# Side-chain replacements in a minibinder against a DUF2019 domain-containing protein

The target was a DUF2019 domain-containing protein from Bacillales.

Target sequence: MKNDELIEEYVSLIIEQGKAFEDANDKLNNKLDSRAEKIFEKISKSNQLKKMIMYLNHENDYVKFAVASKVYSFEPELSKEALKKVADGDSLLKMVVEITLNEINN

Starting binder sequence: MKPTPKQAKRVLNPLLGPSGPIVRMILYKQGKLKPDPDEKPDEKEVKEVKIRLTKALLKKLKEQGNEEAYAEIQKELDKLEQ

Predicted starting complex, target first:
């Protein structure tokens, strides 16, 4: 059974993308973003979107951020909670998330 | 944290990036995009959101007194508003 393999592949790509972002490797970041989006399309088409909700609690802030953005339309409060935890961090992602929360909390 | 000008410009990538998850979230919140992952947002609305996100970053940099990063991001805003 391969239901969770797509989501775990997505998560692995997001973790790698986070490292590329921290390393200022824009070419790799964009490549990983494109690959992750293709995996997300497969997750969506196979009706696995709700399984992603549990990853709002993942330890990696980039995973929290990416999953929150994908499930926001149907789990807005859980997504905001995950984003608030990312905003408690001390990285460039914190600034991105603070700006995002300011736009969606109203 | 006070980002360097390069770090501030890097922050724009996830805010304004081509896959656009943040832009899409904001458009969903505004009622200007349905929660259909295949729906393409209106390009005028996307540009307006990108401008607003860039202005929000400028506001944070101004609050920090980060003149060098502010100047760099102002150049990016000028490009968006052309």
């Amino acid at each position: 059974m391969k239901n969770d393999e797509l989501i775990e592949e997505y998560v692995s790509l997001i973790i790698e993308q986070g490292k590329a972002f921290e390393d200022a490797n824009d070419k790799l970041n964009n490549k990983l973003d494109s690959r992750a989006e293709k995996i997300f399309e497969k997750i969506s088409k196979s009706n696995q979107l709700k399984k992603m909700i549990m990853y709002l609690n993942h330890e990696n802030d980039y995973v929290k951020f990416a999953v929150a953005s994908k499930v926001y339309s149907f789990e807005p409060e859980l997504s905001k909670e995950a984003l608030k935890k990312v905003a408690d961090g001390d990285s460039l992602l914190k600034m991105v998330v603070e700006i995002t929360l300011n736009e969606i909390n109203n | 944290m006070k980002p360097t000008p390069k770090q501030a410009k890097r922050v724009l990538n996830p805010l304004l990036g081509p896959s656009g998850p943040i832009v899409r979230m904001i458009l969903y919140k505004q009622g200007k995009l349905k929660p259909d992952p295949d729906e393409k947002p209106d390009e005028k609305e996307v540009k307006e959101v990108k401008i607003r996100l860039t202005k929000a970053l400028l506001k944070k940099l101004k609050e920090q007194g980060n003149e060098e990063a502010y100047a760099e991001i102002q150049k990016e805003l000028d490009k968006l508003e052309q």

Every structure and every effect on binding described here was predicted computationally rather than measured.

## E43K

With the starting design as the baseline, E43K left predicted affinity about the same. The replacement reversed a charge in binder helix 3, but neither side chain made lasting contact with the target, which probably explains the indifference. It was not kept.

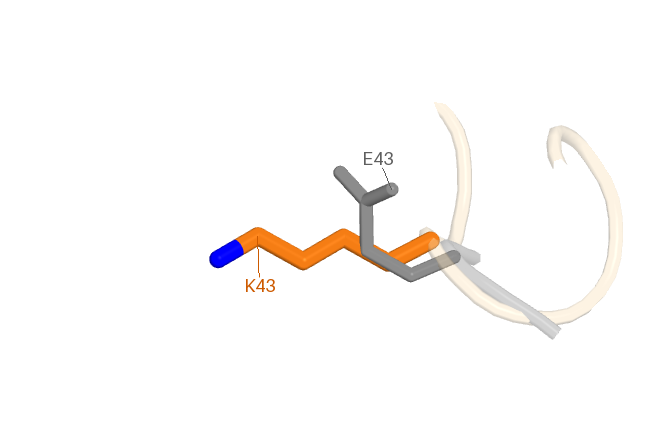
E43K, with the old side chain gray and the new one orange; target residues, blue in the close-ups, are too distant to appear here. Each close-up shows one of several predicted models, with close polar atoms joined by dashes; some don't hold up in repeat predictions, and the text doesn't count them.

## L15M

The predicted effect of L15M was that binding got neither stronger nor weaker. In binder helix 1, leucine lay against target V96 and I99. Methionine retained only I99, while binder P21 picked up target F65, perhaps an even trade of nonpolar contacts. The baseline kept L15.

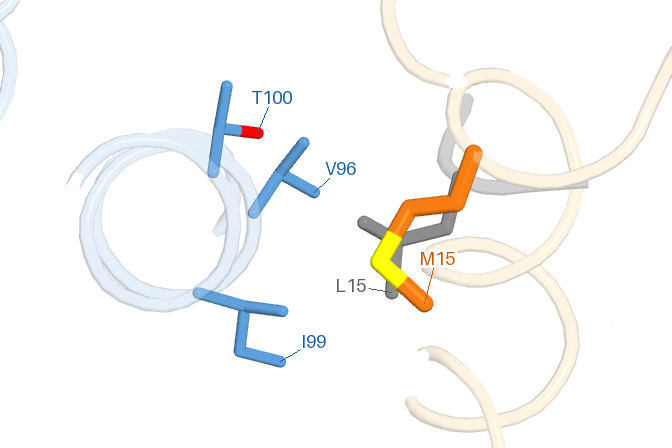
L15M beside target V96, I99 and T100.

## I26R

The I26R candidate was predicted to bind more strongly than the baseline. Isoleucine in binder helix 2 had simply rested against target E103. Arginine kept that contact and added a salt bridge to the glutamate and a hydrogen bond to its backbone, so a positive charge apparently suited this acidic spot.

Elsewhere, binder M1 and K29 gained target D90 and N106, respectively, while binder L15 lost target V96. I26R was carried forward.

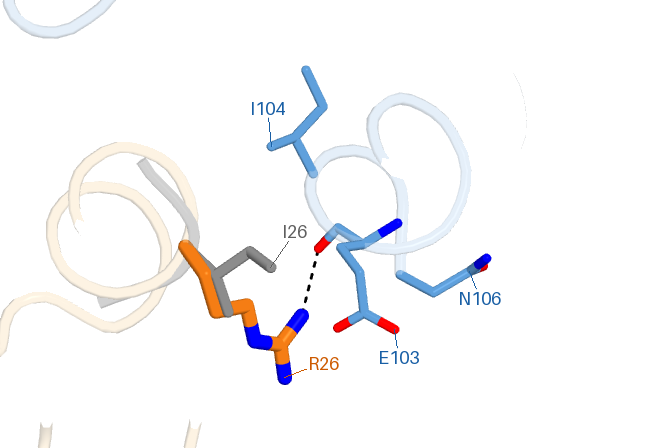
I26R with target E103, I104 and N106.

## K29N

K29N was flagged in the predictions as looser than the new baseline. Lysine in binder helix 2 lay against target I104 and N106. Asparagine instead formed hydrogen bonds to target Y72, N105 and the I104 backbone. Among other shifts, binder M1 lost target D90 and S91, and binder R10 lost its hydrogen bond to target F21. These distant losses may have outweighed the local gains, and K29 stayed.

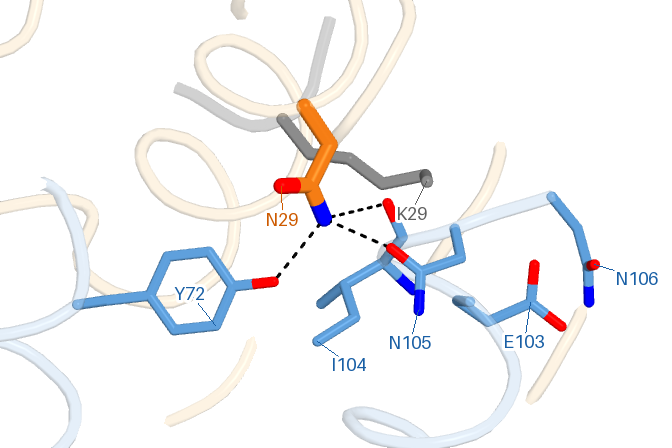
K29N among target Y72, I104, N105 and N106.

## P3L

As modelled, P3L left the binder holding the target far less tightly. Both residues touched target M95 from the binder's N-terminal loop, but with leucine, binder M1 lost target D90 and S91, and binder Q7 lost target L92. Proline restricts the backbone and may have held these neighbours in place. The replacement was dropped.

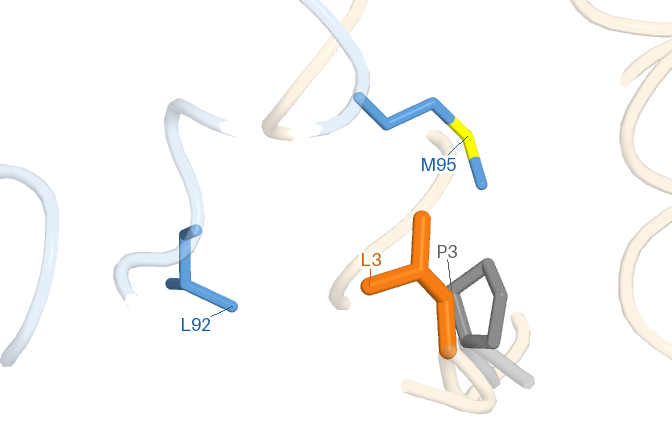
P3L next to target L92 and M95.

## P14F

Against the I26R baseline, P14F greatly raised predicted affinity. Proline in binder helix 1 touched target F21, F65 and V96. Phenylalanine kept these and extended to target Y62 and L93, probably filling this aromatic and aliphatic patch more completely. Binder L15 also regained target V96, while binder M25 lost target T100. The baseline became P14F/I26R.

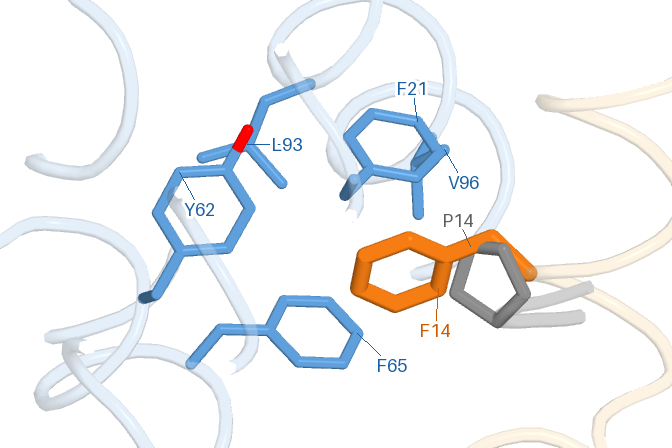
P14F among target F21, Y62, F65, L93 and V96.

## F14Y

The expected effect of F14Y was weaker binding. Tyrosine touched the same target residues as phenylalanine, so the contacts alone did not explain the decline. One possibility is that its hydroxyl had to shed water in a largely nonpolar site without finding a hydrogen-bond partner. F14 was retained.

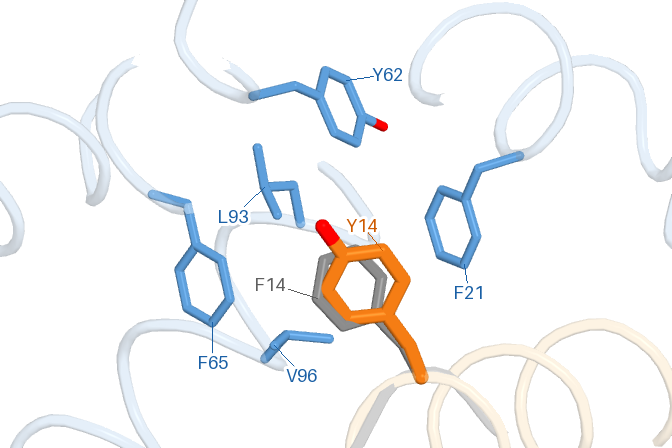
F14Y with target F21, Y62, F65, L93 and V96.

## S19M

For the S19M candidate, computed binding was weaker than the baseline's. Serine, in the loop between binder helices 1 and 2, hydrogen-bonded to target D33 through both side chain and backbone, and touched target E37. Methionine exchanged these for contacts with target Q17, F21, N29 and Y62. The wider reach apparently did not repay the lost polar anchor, and S19 stayed.

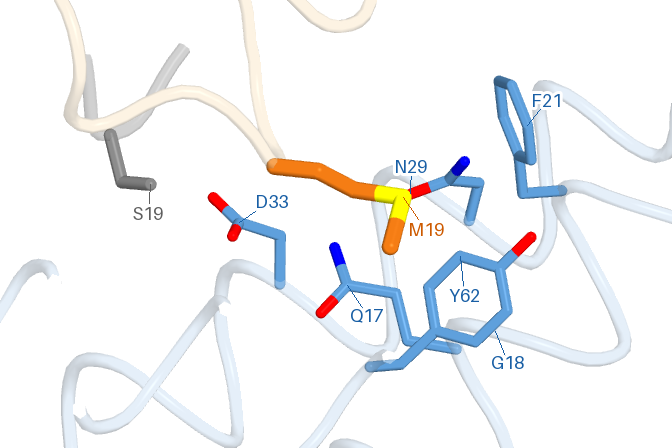
S19M, with the old binder laid onto the new pose, near target Q17, F21, N29, D33 and Y62.

## Q7R

Q7R came out as probably looser than the baseline in the prediction. Both side chains met target L92 from binder helix 1, and the added charge found no salt bridge. The backbone of binder M1 also lost its hydrogen bond to target D90, a possible cause of the decline. Q7 was kept.

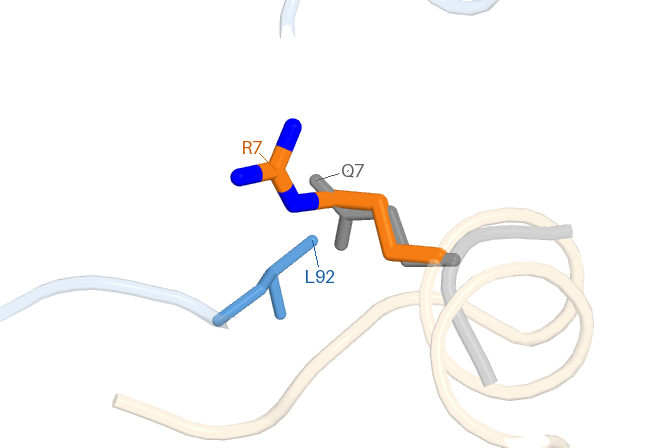
Q7R beside target L92.

## R10H

R10H was predicted to leave the binder much more loosely attached. Arginine in binder helix 1 lay against target F21 and A24 and hydrogen-bonded to the F21 backbone. Histidine kept A24 and bonded to target D26, but let go of F21. Binder V11 and F14 also lost target V96 and Y62, respectively, suggesting that the shorter side chain unsettled nearby packing. The baseline was unchanged.

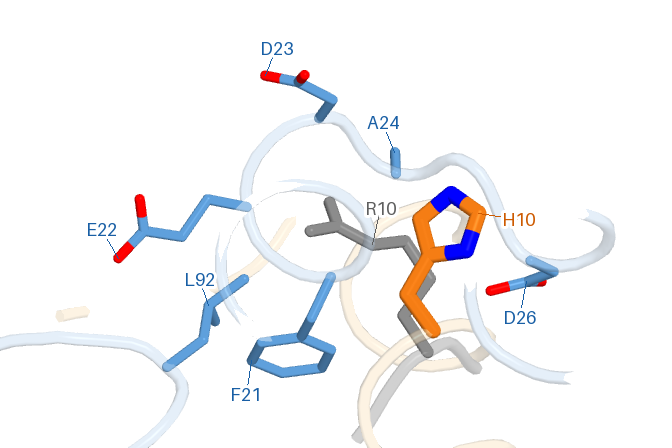
R10H near target F21, A24 and D26.

## M25E

Relative to the baseline, M25E sharply lowered computed affinity. Methionine in binder helix 2 rested on target S69 and Y72, whereas glutamate touched Y72 and S73. The backbone hydrogen bonds from binder M1 to target D90 and binder S19 to target D33 also disappeared. A carboxylate was probably ill suited to a place that had held a nonpolar chain. M25 stayed.

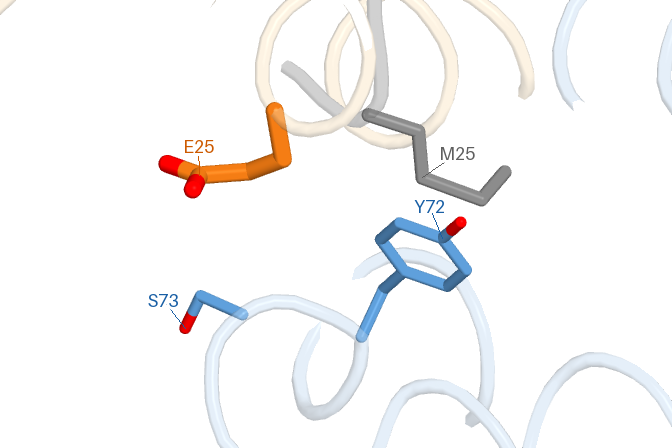
M25E, with the old binder laid onto the new pose, beside target Y72 and S73.

## R10Y

The modelled effect of R10Y was that binding got much weaker. Tyrosine hydrogen-bonded to the backbone of target A24 and touched target D26, but gave up target F21, and binder V11 again lost target V96. Histidine had shifted in much the same way, suggesting that neither ring could reproduce arginine's long, flexible reach to F21. The candidate was set aside.

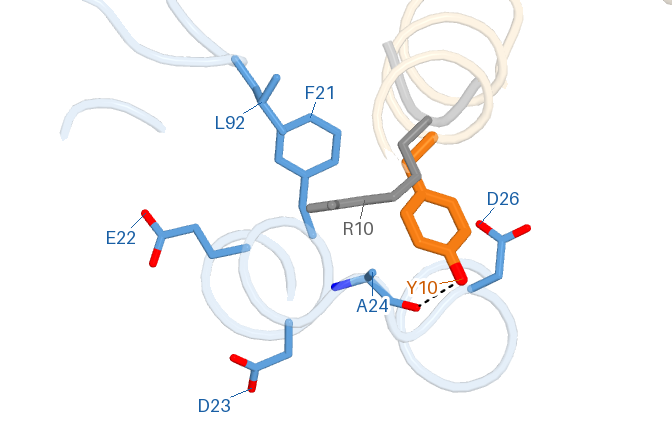
R10Y near target F21, A24 and D26.

## F14R

The F14R candidate showed weaker predicted binding than the baseline. Arginine still touched target F21 and V96 but lost Y62, F65 and L93. Together with the proline and tyrosine results, this suggested that the patch favored a side chain that was both large and nonpolar. F14 remained.

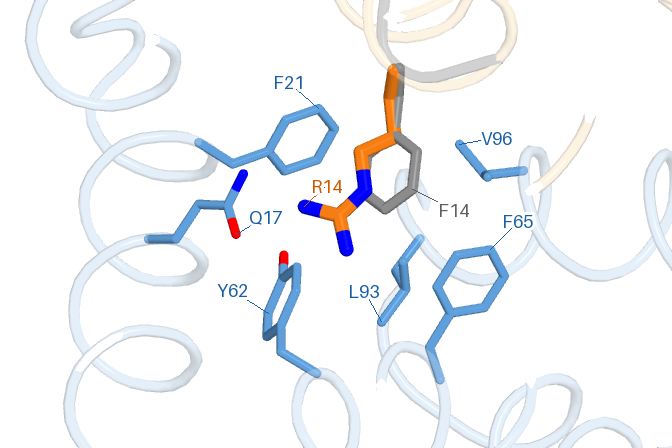
F14R among target F21, Y62, F65, L93 and V96.

## L15M on the P14F/I26R baseline

This time L15M was flagged as looser than the baseline in the predictions. Methionine preserved leucine's contacts with target V96 and I99, but binder V11, a helical turn away, lost target M95 and V96. The replacement had been neutral in the starting design; perhaps the bulkier neighbour at binder position 14 now left less room to adjust, although I26R also distinguished the two backgrounds. L15 was kept.

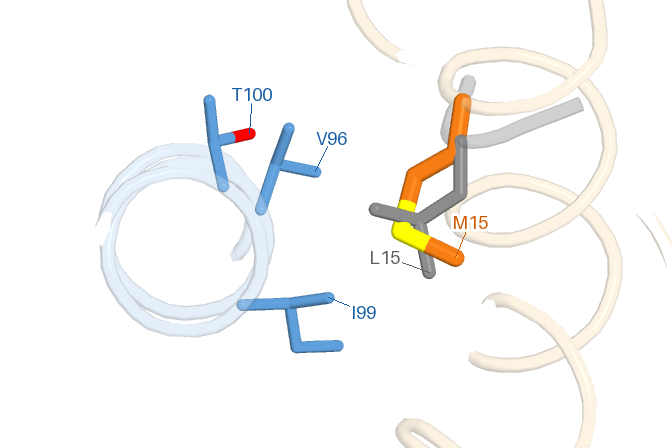
L15M with target V96, I99 and T100.

## P35G

P35G was expected to leave the binder holding the target about as tightly. Proline and glycine alike only grazed target S73 from the loop after binder helix 2. Backbone rigidity seemed to matter little at this edge of the interface, and the replacement was not adopted.

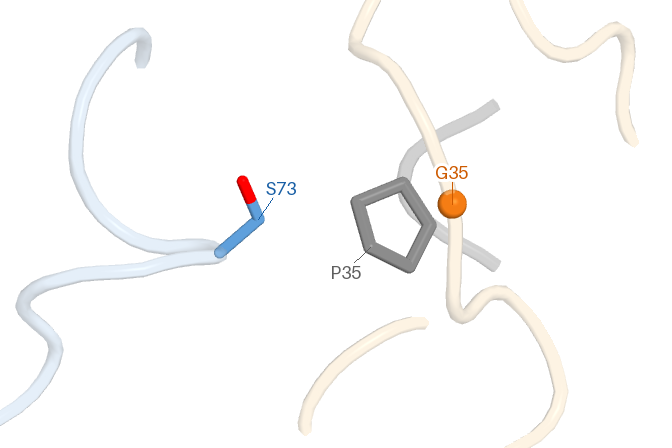
P35G beside target S73.

## I22V

I22V kept predicted affinity near baseline. Valine is a carbon smaller but likewise branched and nonpolar, and it maintained the contacts from binder helix 2 to target F65 and T100. Binder P21 and M25 also gained contact with target F65, possibly making up for the lost bulk. The baseline retained I22.

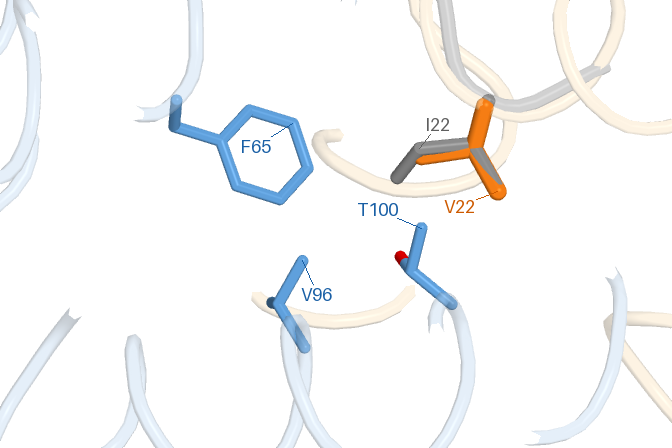
I22V with target F65, V96 and T100.

## Q64N

Q64N made computed binding neither stronger nor weaker. Glutamine in binder helix 3 had only brushed target M95, and the shorter asparagine made no persistent contact, so there was apparently little to lose. Q64 stayed.

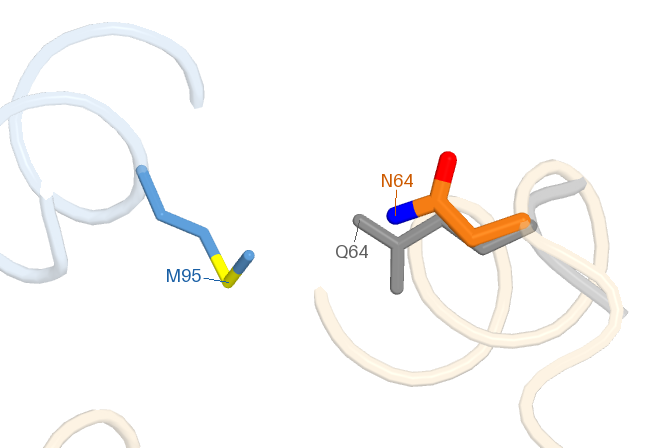
Q64N near target M95.

## M25L

The M25L candidate was predicted to bind far more weakly than the baseline. Leucine kept target S69 and Y72 and even added I104, but binder M1 lost target D90 and binder F14 lost target Y62. Since leucine and glutamate both fared badly, nonpolar character alone seemed insufficient; methionine's slender, uncharged chain may have let the rest of the binder settle. The replacement was dropped.

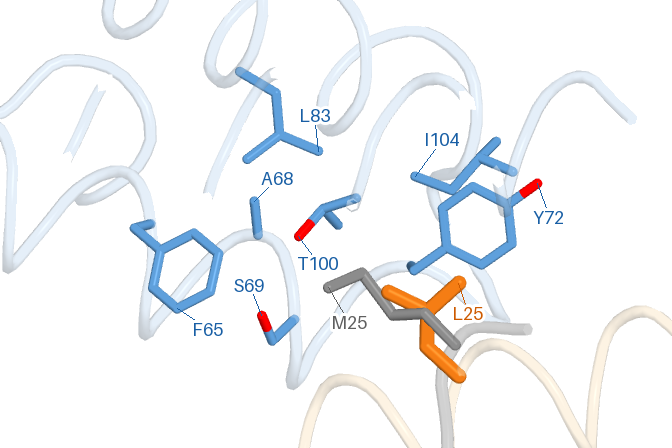
M25L among target F65, S69, Y72, T100 and I104.

## P14F/I26R

The best design overall was P14F/I26R, predicted to bind far better than the starting design and with a confidently modelled interface.

Final binder sequence: MKPTPKQAKRVLNFLLGPSGPIVRMRLYKQGKLKPDPDEKPDEKEVKEVKIRLTKALLKKLKEQGNEEAYAEIQKELDKLEQ

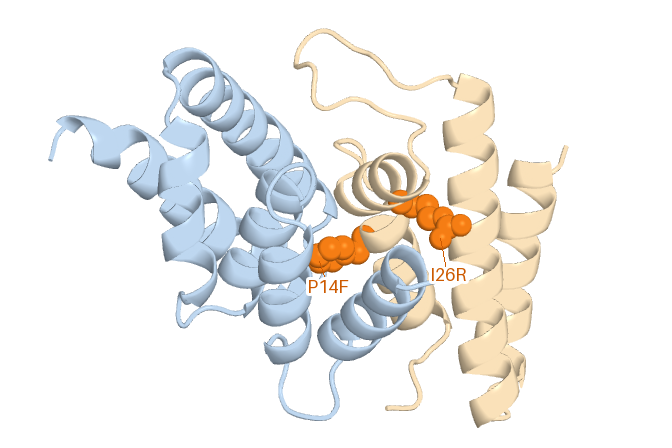
The whole final complex, with the target pale blue, the binder pale orange and the side chains from P14F/I26R as orange spheres.

The predictions favored a nonpolar core with polar anchors around it. Phenylalanine suited binder position 14, facing target F21, Y62, F65, L93 and V96, with aliphatic binder V11 and L15 alongside and either isoleucine or valine at position 22. Arginine suited binder position 26, where it joined binder R52 in pairing with target E103.

The predictions also favored keeping the binder's rigid P3, neutral Q7, long R10 at target F21, small hydrogen-bonding S19 at target D33, flexible M25 at target S69 and Y72, and K29 at the target's C-terminus. Binder positions 35, 43 and 64 tolerated the replacements tried. The changes to avoid in the binder were a hydroxyl or charge at 14, rings at 10, and glutamate or leucine at 25, along with replacements that gained local contacts while loosening anchors elsewhere.